Residue swaps in a minibinder directed at a bacterial methyltransferase

The target is a methyltransferase from a Deltaproteobacteria bacterium, possibly a single domain of the protein. Its site consists mainly of β-strands and adjoining loops, with aromatic and aliphatic side chains bordered by charged ones. All structures and binding outcomes described here are computed, not measured.

Target sequence: MAEHQGRSARDGDPESGVQGPVRYAHNDYTEQSGPQRVRDLLGEEAERLLLGRFAVINVWKPIRGPVEQAPLAVCDARTIRPEDFVSTDLRYRDRTGEIYSLRWSPIHTWFYFPRMSADEAMLLKCFDSEPGRARFTAHSAFDDPGSPPDAPVRESIEVRTLAFFLAK

Starting binder, 68 residues: MPVEVRVILSADFQFYLIRLSSSLSLSELIAEQERAIRDIAAGRRPNVRIDPVRLTSEEFARAAGRRR

Computed backbone of the complex, before any changes:
């Protein structure tokens, strides 16, 4: 029995919010929507937790592998300037989320893992509240020119997790 | 579907690949992610299959269908 976030997202909003491979460069959270996610999920406890460091970490995993179509690429945060991010609202049937779109820049460096298998997962830190760290991970699907012409459609699981860091 | 509150460590990373031992439930996937974060905080290398392939901005834009 397989459980995967991609199915849950489709099941939760099959009419408006379901997404296939996303082919534009983005980060799922902004300075505003990261903390707001904590508030939305944890209610009255959130304000205490927000006083400390927290991160949003996406766990991304193919359902079947190897990935031969639309692999996921990530942009090296060290090559991104803050002005490269543009706040963008995404509207879903039951909510609106604010994300960052990433403007193209000639200095950006991208990475991907070829032919990821179903026993591999990528962790993406999509928000970190602590200054001086990589705060975001811009990512996009892309057309790998090495893809076989009959490559199956990519199916994947994405799980968003919150990590809270205890003070000593 | 979401979202587990977990706490213990100070870790710095942007992204990385982990290798899973089997087909996983949601709770097992979260546990693997927590272990990977502890490994990073302790300075241990995560279990990785290969290094990632690097793309320049132009290579990525061409492959993503964007014109340079």
């Amino acid at each position: 029995m397989a459980e995967h976030q991609g199915r849950s997202a489709r099941d939760g909003d099959p009419e408006s919010g379901v997404q296939g491979p996303v082919r534009y460069a983005h980060n799922d959270y902004t300075e505003q929507s990261g903390p707001q996610r904590v508030r939305d999920l944890l209610g009255e406890e959130a304000e205490r937790l927000l006083l400390g460091r927290f991160a949003v970490i996406n766990v991304w995993k193919p359902i079947r592998g190897p990935v031969e179509q639309a692999p996921l690429a990530v942009c090296d945060a060290r090559t991104i300037r803050p002005e490269d991010f543009v706040s963008t609202d995404l509207r879903y049937r039951d909510r609106t989320g604010e994300i960052y779109s990433l403007r193209w820049s000639p200095i950006h460096t991208w990475f991907y893992f070829p032919r990821m298998s179903a026993d591999e997962a990528m962790l993406l830190k999509c928000f970190d509240s602590e200054p001086g760290r990589a705060r975001f991970t811009a990512h996009s699907a892309f057309d790998d020119p090495g893809s076989p012409p009959d490559a199956p459609v990519r199916e994947s699981i994405e799980v968003r997790t919150l990590a809270f860091f205890l003070a000593k | 579907m979401p979202v587990e509150v977990r706490v213990i460590l100070s870790a710095d990373f942007q992204f990385y690949l982990i290798r899973l031992s089997s087909s996983l439930s949601l709770s097992e996937l979260i546990a693997e992610q927590e272990r990977a974060i502890r490994d990073i905080a302790a300075g241990r290398r995560p279990n990785v299959r290969i290094d990632p392939v690097r793309l320049t901005s132009e290579e990525f834009a061409r492959a993503a269908g964007r014109r340079r």

The binder's first strand, around residues 15–19, pairs its backbone with the target near Ala121 and Leu123. Its second strand, residues 53–55, pairs with target Trp110 and Tyr112, and two helices supply further contacts. Each candidate carries swaps in the binder and is compared with the reference, the best design so far, which is initially the starting binder.

Within the binder, Asp12→Tyr + Leu55→Tyr decreases predicted affinity for the target. Tyr12 still rests against target Arg133 but cannot make the aspartate's salt bridge to Lys125. Tyr55 retains the backbone hydrogen bond to target Trp110 and the contacts with Tyr112 and Phe142, yet loses the leucine's packing against Trp110. Either loss could contribute, and neither swap is kept.

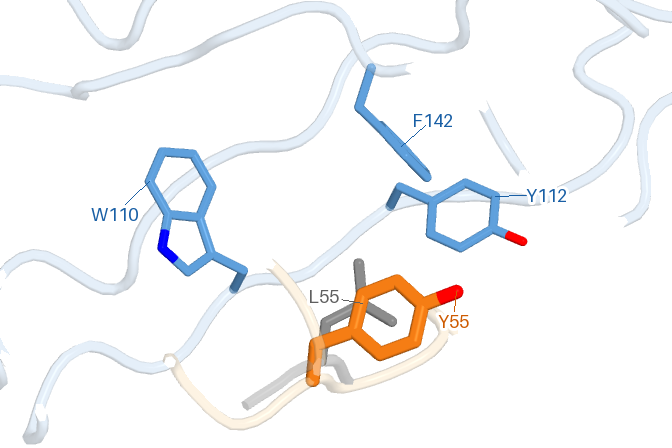
Leu55→Tyr beside target Trp110, Tyr112 and Phe142, with the old side chain in gray, the new one in orange and target residues in blue. Dashes in these pictures mark polar contacts in a single prediction; the text goes by what most predictions agree on, which may be fewer bonds.

Under Val7→Arg, predicted binding is essentially unaffected. The valine lies in a loop and touches target Phe165, whereas the arginine finds no stable partner. The hydrogen bond from binder Ser10 to target Arg133 also disappears, which suggests that both contacts are dispensable. The reference is unchanged.

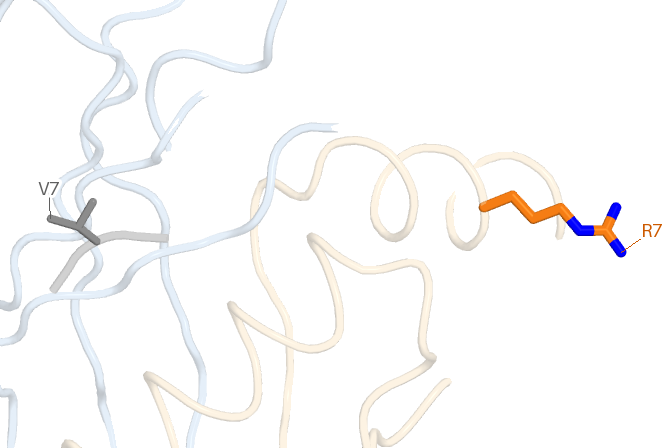
Val7→Arg, with the old binder laid onto the new pose and no target residue close enough to draw.

With Leu55→Phe + Phe60→Ala, the complex is predicted to form less readily. In the reference, Leu55 and Phe60 both lie against target Trp110 and Phe142, and Phe60 also reaches Ala73 and Ser140. The candidate cannot be placed reliably, so its contacts are unknown. Removing a large ring from this hydrophobic cluster is a plausible cause, although the swaps are not separated. Both are dropped.

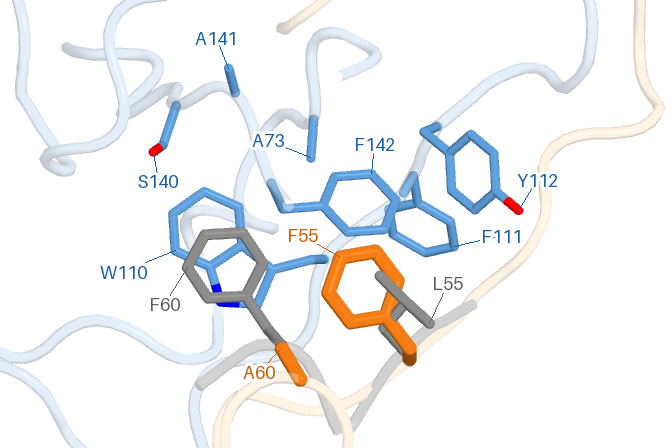
Leu55→Phe + Phe60→Ala near target Ala73, Trp110, Tyr112, Ser140 and Phe142.

As long as Ala11→Asp is included, the binder is expected to track the reference closely. The alanine only grazes target Arg53 and Arg133. The pose shifts, and the aspartate merely brushes Arg133 without forming a salt bridge, so an opposite charge nearby brings no evident benefit. The swap is not retained.

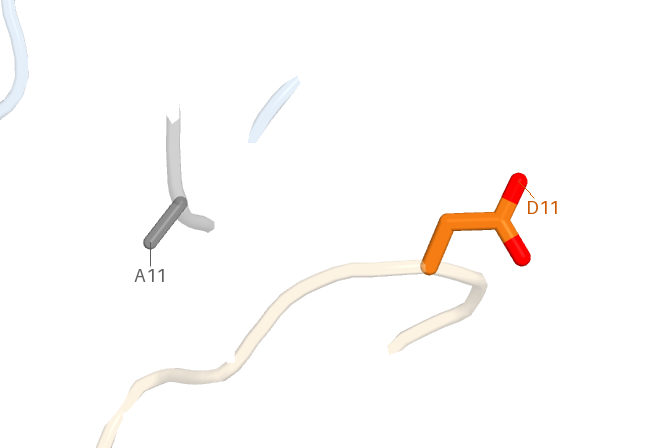
Ala11→Asp, with the old binder laid onto the new pose and no target residue near enough to show.

Carrying Leu17→Glu + Leu20→Glu, the binder is impaired in predicted binding. Leu17 normally covers target Phe113, Met116, Glu120 and Met122, while Leu20 sits against Lys61, Asp119, Glu120 and Ala121. No dependable pose emerges for the candidate. Carboxylates probably suit this surface poorly, being costly to bury and repelled by the target's acidic residues. The reference stands.

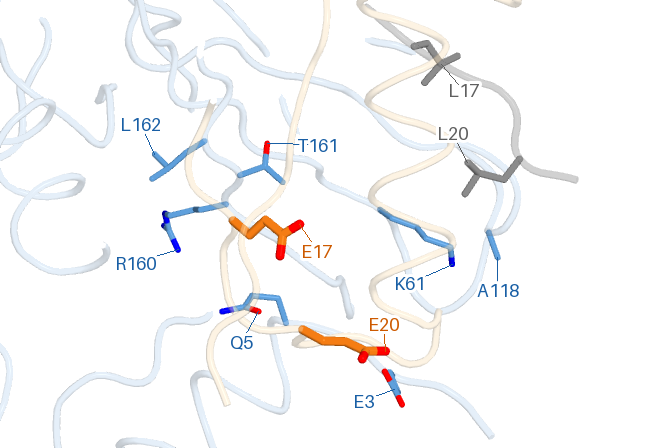
Leu17→Glu + Leu20→Glu laid onto the earlier design's pose, with target residues including Lys61, Ala118, Arg160 and Thr161.

Within the binder, Arg54→Leu + Leu55→Asp greatly decreases predicted affinity. Arg54 ordinarily lies along target Thr109 and Phe111, and Leu55 among Trp110, Tyr112 and Phe142. The candidate's position on the target is uncertain. A charge among those aromatic rings would be unfavorable, but losing the arginine may also matter. Neither swap is carried forward.

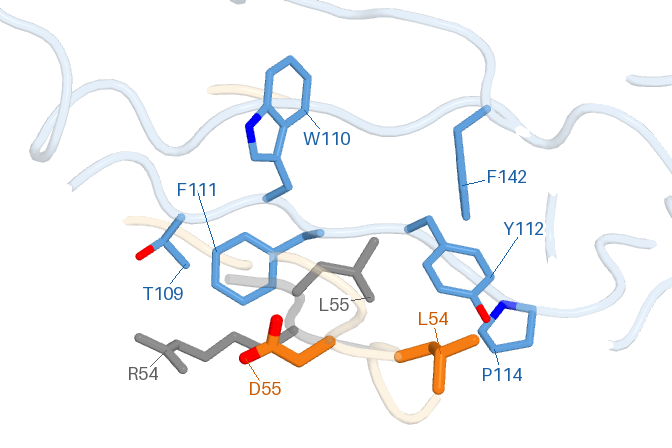
Arg54→Leu + Leu55→Asp laid onto the earlier design's pose, near target Thr109, Trp110, Phe111, Tyr112 and Phe142.

Under Tyr16→Leu, predicted binding is better. The tyrosine engages target Leu123 only through backbone hydrogen bonding, whereas the leucine preserves that pairing and adds side-chain packing against the same residue. This aliphatic fit likely reinforces the paired strands. Elsewhere, binder Gln14 gains a hydrogen bond to the backbone of target Phe136, and binder Glu34 meets target His4. The candidate becomes the reference.

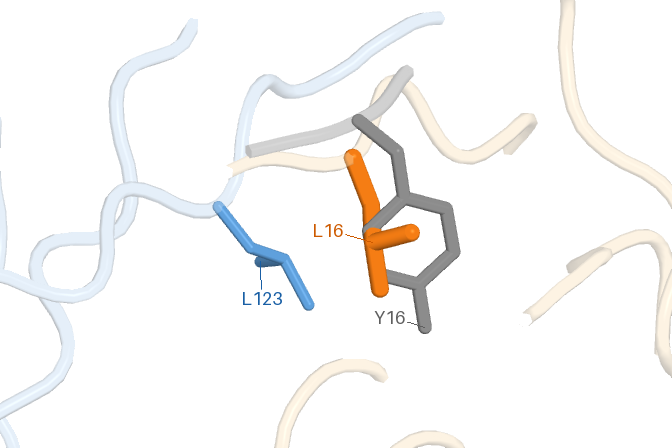
Tyr16→Leu next to target Leu123.

With Arg38→Glu, the complex is predicted to form about as readily as before. Neither side chain at this position in the first helix makes a lasting target contact, which probably explains why reversing the charge matters so little. The reference keeps Arg38.

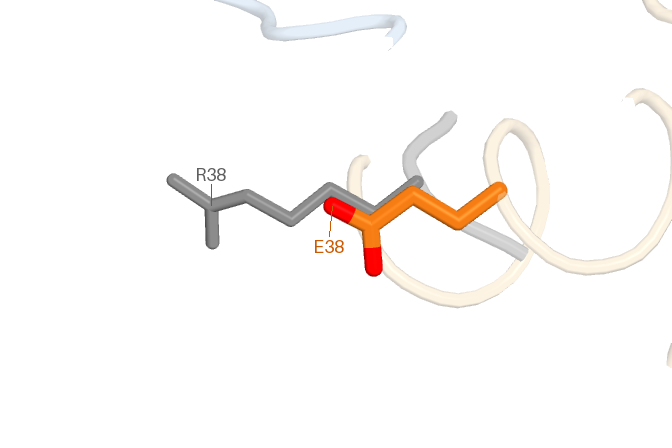
Arg38→Glu, with no target residue within drawing distance.

As long as Leu20→Tyr + Leu55→Phe is included, the binder is expected to underperform the reference. Tyr20 maintains the backbone bond to target Asp119 and the contact with Ala121, but its side chain no longer rests on Lys61, Asp119 or Glu120. Phe55 keeps the leucine's partners and adds target Ala73 and Phe111. The losses at position 20 may outweigh that gain, or the larger ring at 55 may fit less well despite touching more. Both swaps are discarded.

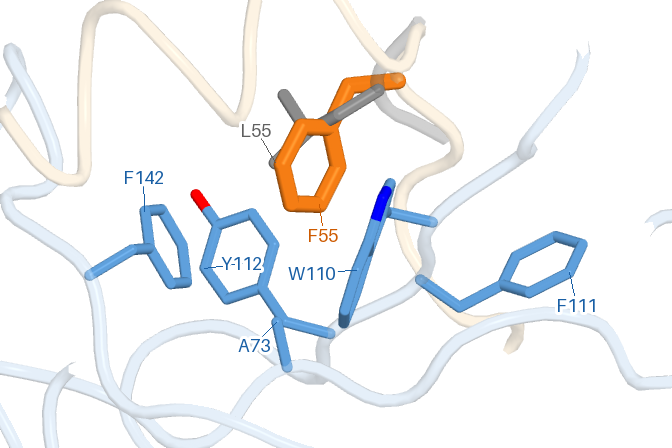
Leu55→Phe among target Ala73, Trp110, Phe111, Tyr112 and Phe142.

Carrying Ala11→Pro + Leu20→Val, the binder is improved in predicted binding. Pro11 reaches target Phe165, which the alanine does not, and may stiffen its loop. The smaller Val20 preserves the leucine's contacts with target Lys61, Asp119, Glu120 and Ala121. Nearby, binder Ser22 now lies against target Ala118 and Asp119 and makes a backbone hydrogen bond to Lys61. The credit cannot be divided, and both swaps enter the reference.

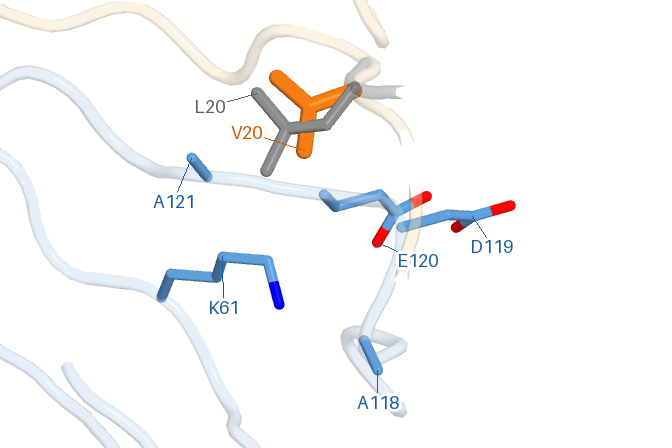
Leu20→Val beside target Lys61, Ala118, Asp119, Glu120 and Ala121.

Within the binder, Arg54→Thr decreases predicted affinity. Threonine still touches target Phe111 but no longer reaches Thr109, and the adjacent binder Leu55 loses its packing against target Trp110. Since the arginine makes no salt bridge to the target, its value seems to lie in its long side chain and perhaps in seating its neighbor. Arg54 stays.

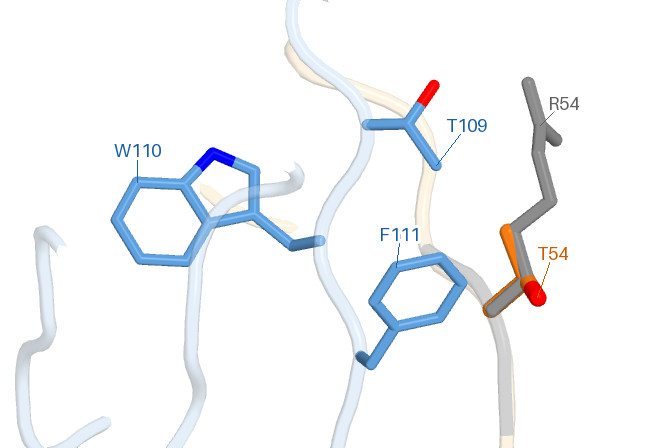
Arg54→Thr near target Thr109, Trp110 and Phe111.

Under Ser22→Leu + Phe60→His, predicted binding is much worse. Leu22 remains against target Ala118 and Asp119, but the backbone bond to Lys61 is gone. His60 touches target Trp110 and hydrogen-bonds to Ser140, while giving up the phenylalanine's packing with Ala73, Ser140 and Phe142. A polar bond may be poor compensation for that hydrophobic coverage, though position 22 could share responsibility. The candidate is set aside.

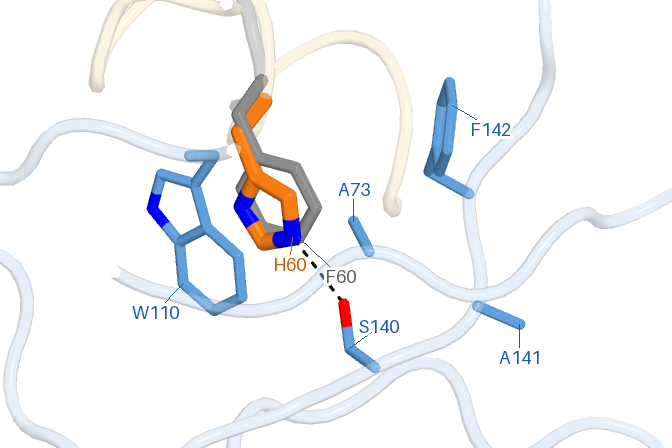
Phe60→His among target Ala73, Trp110, Ser140 and Phe142.

With Leu9→Pro + Leu17→Val, the complex is predicted to form more readily. Leu9 only skims target Leu166, and Pro9 has no persistent partner. Val17 keeps the contacts with target Phe113, Met116, Glu120 and Met122 but loses Ala121, while binder Phe15 gains target Thr137. These differences do not clearly explain the improvement. Valine's preference for strands or proline's restraint of the loop might contribute. This candidate becomes the reference.

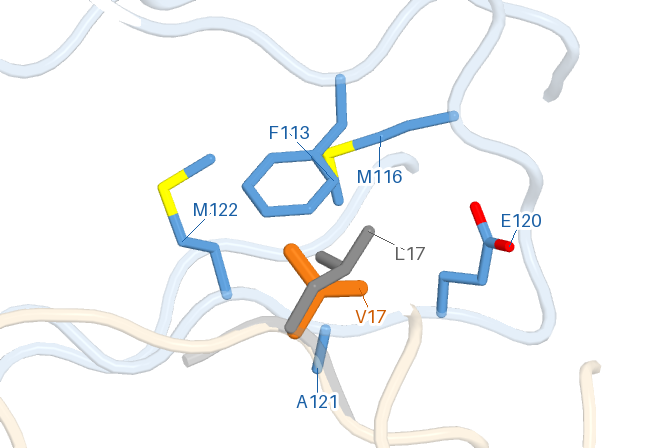
Leu17→Val against target Phe113, Met116, Glu120, Ala121 and Met122.

As long as Arg38→Glu + Ala63→Leu is included, the binder is expected to stay level with the reference. Position 38 again has no stable target contact. Leu63 retains the alanine's packing with target Phe142 and backbone bond to Asp143, and extends to Pro145. There is apparently room for the larger side chain but little reward, and neither swap is adopted.

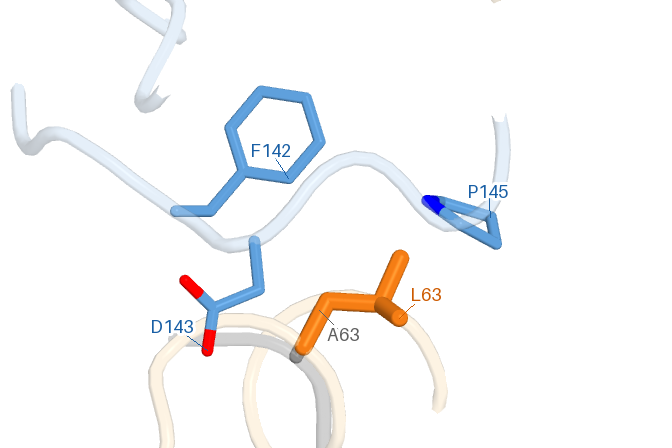
Ala63→Leu near target Phe142, Asp143 and Pro145.

Carrying Leu26→Arg + Ser27→Glu, the binder is about unchanged in predicted binding. Arg26 touches target Val159 as the leucine does, presumably through its hydrocarbon stem, and position 27 makes no consistent contact in either form. The salt bridge between binder Asp12 and target Lys125 disappears, suggesting that it is not essential. The reference stays as it is.

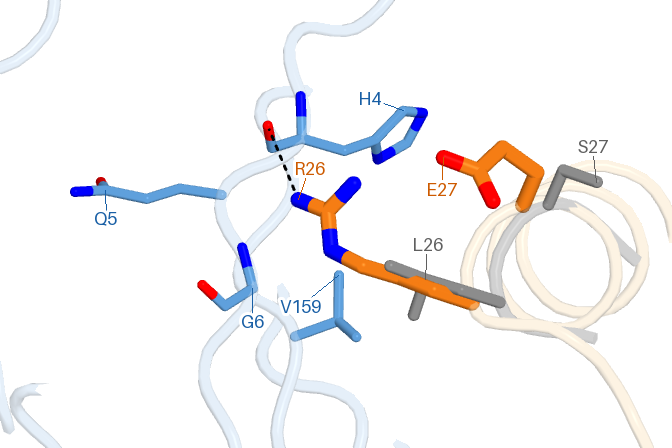
Leu26→Arg + Ser27→Glu with target His4, Gln5, Gly6 and Val159.

Within the binder, Gln14→Tyr decreases predicted affinity. The glutamine hydrogen-bonds to the target backbone at Cys75, Ala77 and Phe136. Tyrosine preserves the packing against target Asp76, Ala77, Ala134 and Thr137, along with its own backbone bonds, but cannot reproduce the amide's network. Binder Asp12 also loses its contacts with target Lys125 and Arg133. The pocket appears to need specific polar partners as well as filling, and Gln14 is retained.

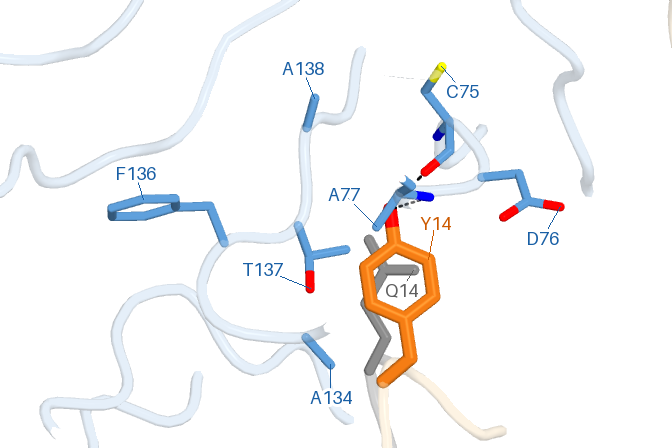
Gln14→Tyr among target Cys75, Asp76, Ala77, Ala134, Phe136 and Thr137.

Under Val3→Gly + Pro52→Leu, predicted binding is worse. Position 3 has no sustained target contact before or after, and Leu52 lies against target Phe111 and Phe113 just as the proline does. The contacts therefore leave the result unexplained, although either swap could make the binder's backbone more flexible. Neither is kept.

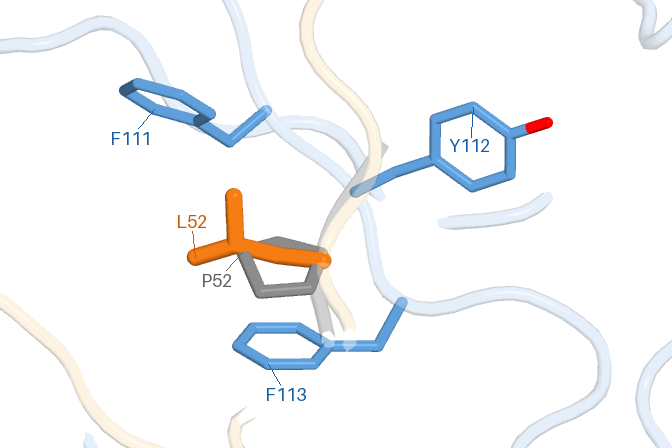
Pro52→Leu beside target Phe111, Tyr112 and Phe113.

With Arg49→Ile, the complex is predicted to form far less readily. The arginine lies against target Phe113 and Glu120, forms a salt bridge with Glu120 and hydrogen-bonds to the backbone of Pro114. Short, uncharged isoleucine holds none of these contacts, and a new salt bridge between binder Arg19 and target Asp119 does not make up the loss. Both reach and charge probably matter here. The swap is rejected.

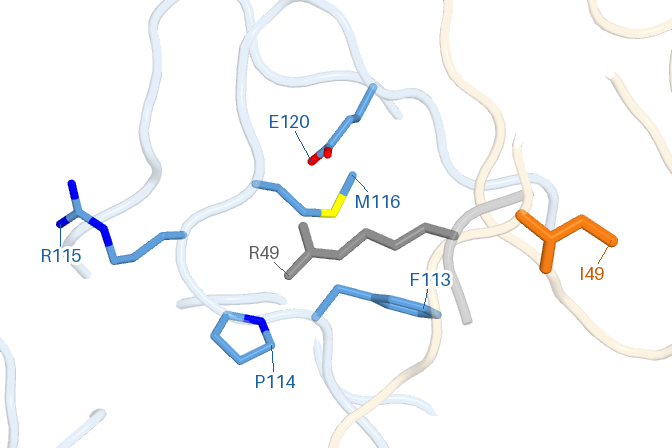
Arg49→Ile near target Phe113, Pro114, Arg115, Met116 and Glu120.

The best design overall combines Leu9→Pro + Ala11→Pro + Tyr16→Leu + Leu17→Val + Leu20→Val. Its predicted binding is far better than that of the starting binder, and its interface is modelled with confidence.

Final binder: MPVEVRVIPSPDFQFLVIRVSSSLSLSELIAEQERAIRDIAAGRRPNVRIDPVRLTSEEFARAAGRRR

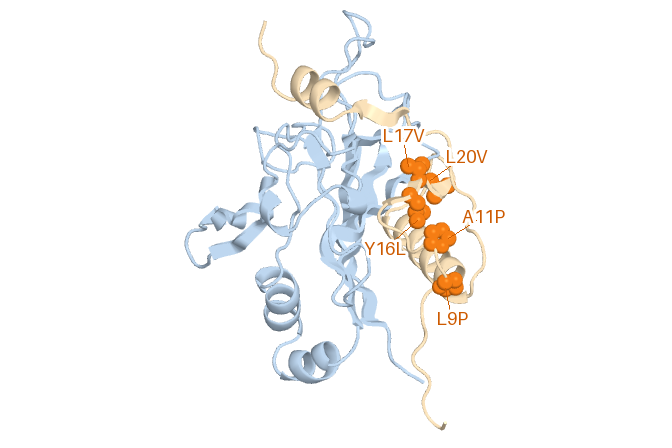
The whole final complex, with the target in pale blue, the binder in pale orange and side chains that differ from the start as orange spheres.

For this target, the predictions favor two backbone-paired binder strands with close-fitting side chains. Along the first, they favor leucine at 16 against target Leu123, and compact hydrophobic residues at 17 and in the following loop at 20. The valines at those two positions each arrive with a loop proline, at 9 and 11 respectively, so their separate benefits are unknown. Binder Phe13, Phe15 and Ile18 also pack against the target but are untested.

The clearest requirements come from single swaps. The predictions favor glutamine at 14 to bond with the target backbone, arginine at 49 to span target Pro114 and Glu120, and a long side chain such as arginine at 54 across target Thr109 and Phe111. On evidence from paired swaps only, they also favor Leu55 and Phe60 against the target's aromatic patch around Trp110 and Phe142, and possibly a rigid Pro52.

The predictions disfavor candidates with acidic residues at 17, 20 or 55, aromatic rings at 14, 20 or 55, or a smaller or more polar residue at 60. Binder positions 7, 26, 27, 38 and 63 tolerate the swaps tried but show no predicted gain.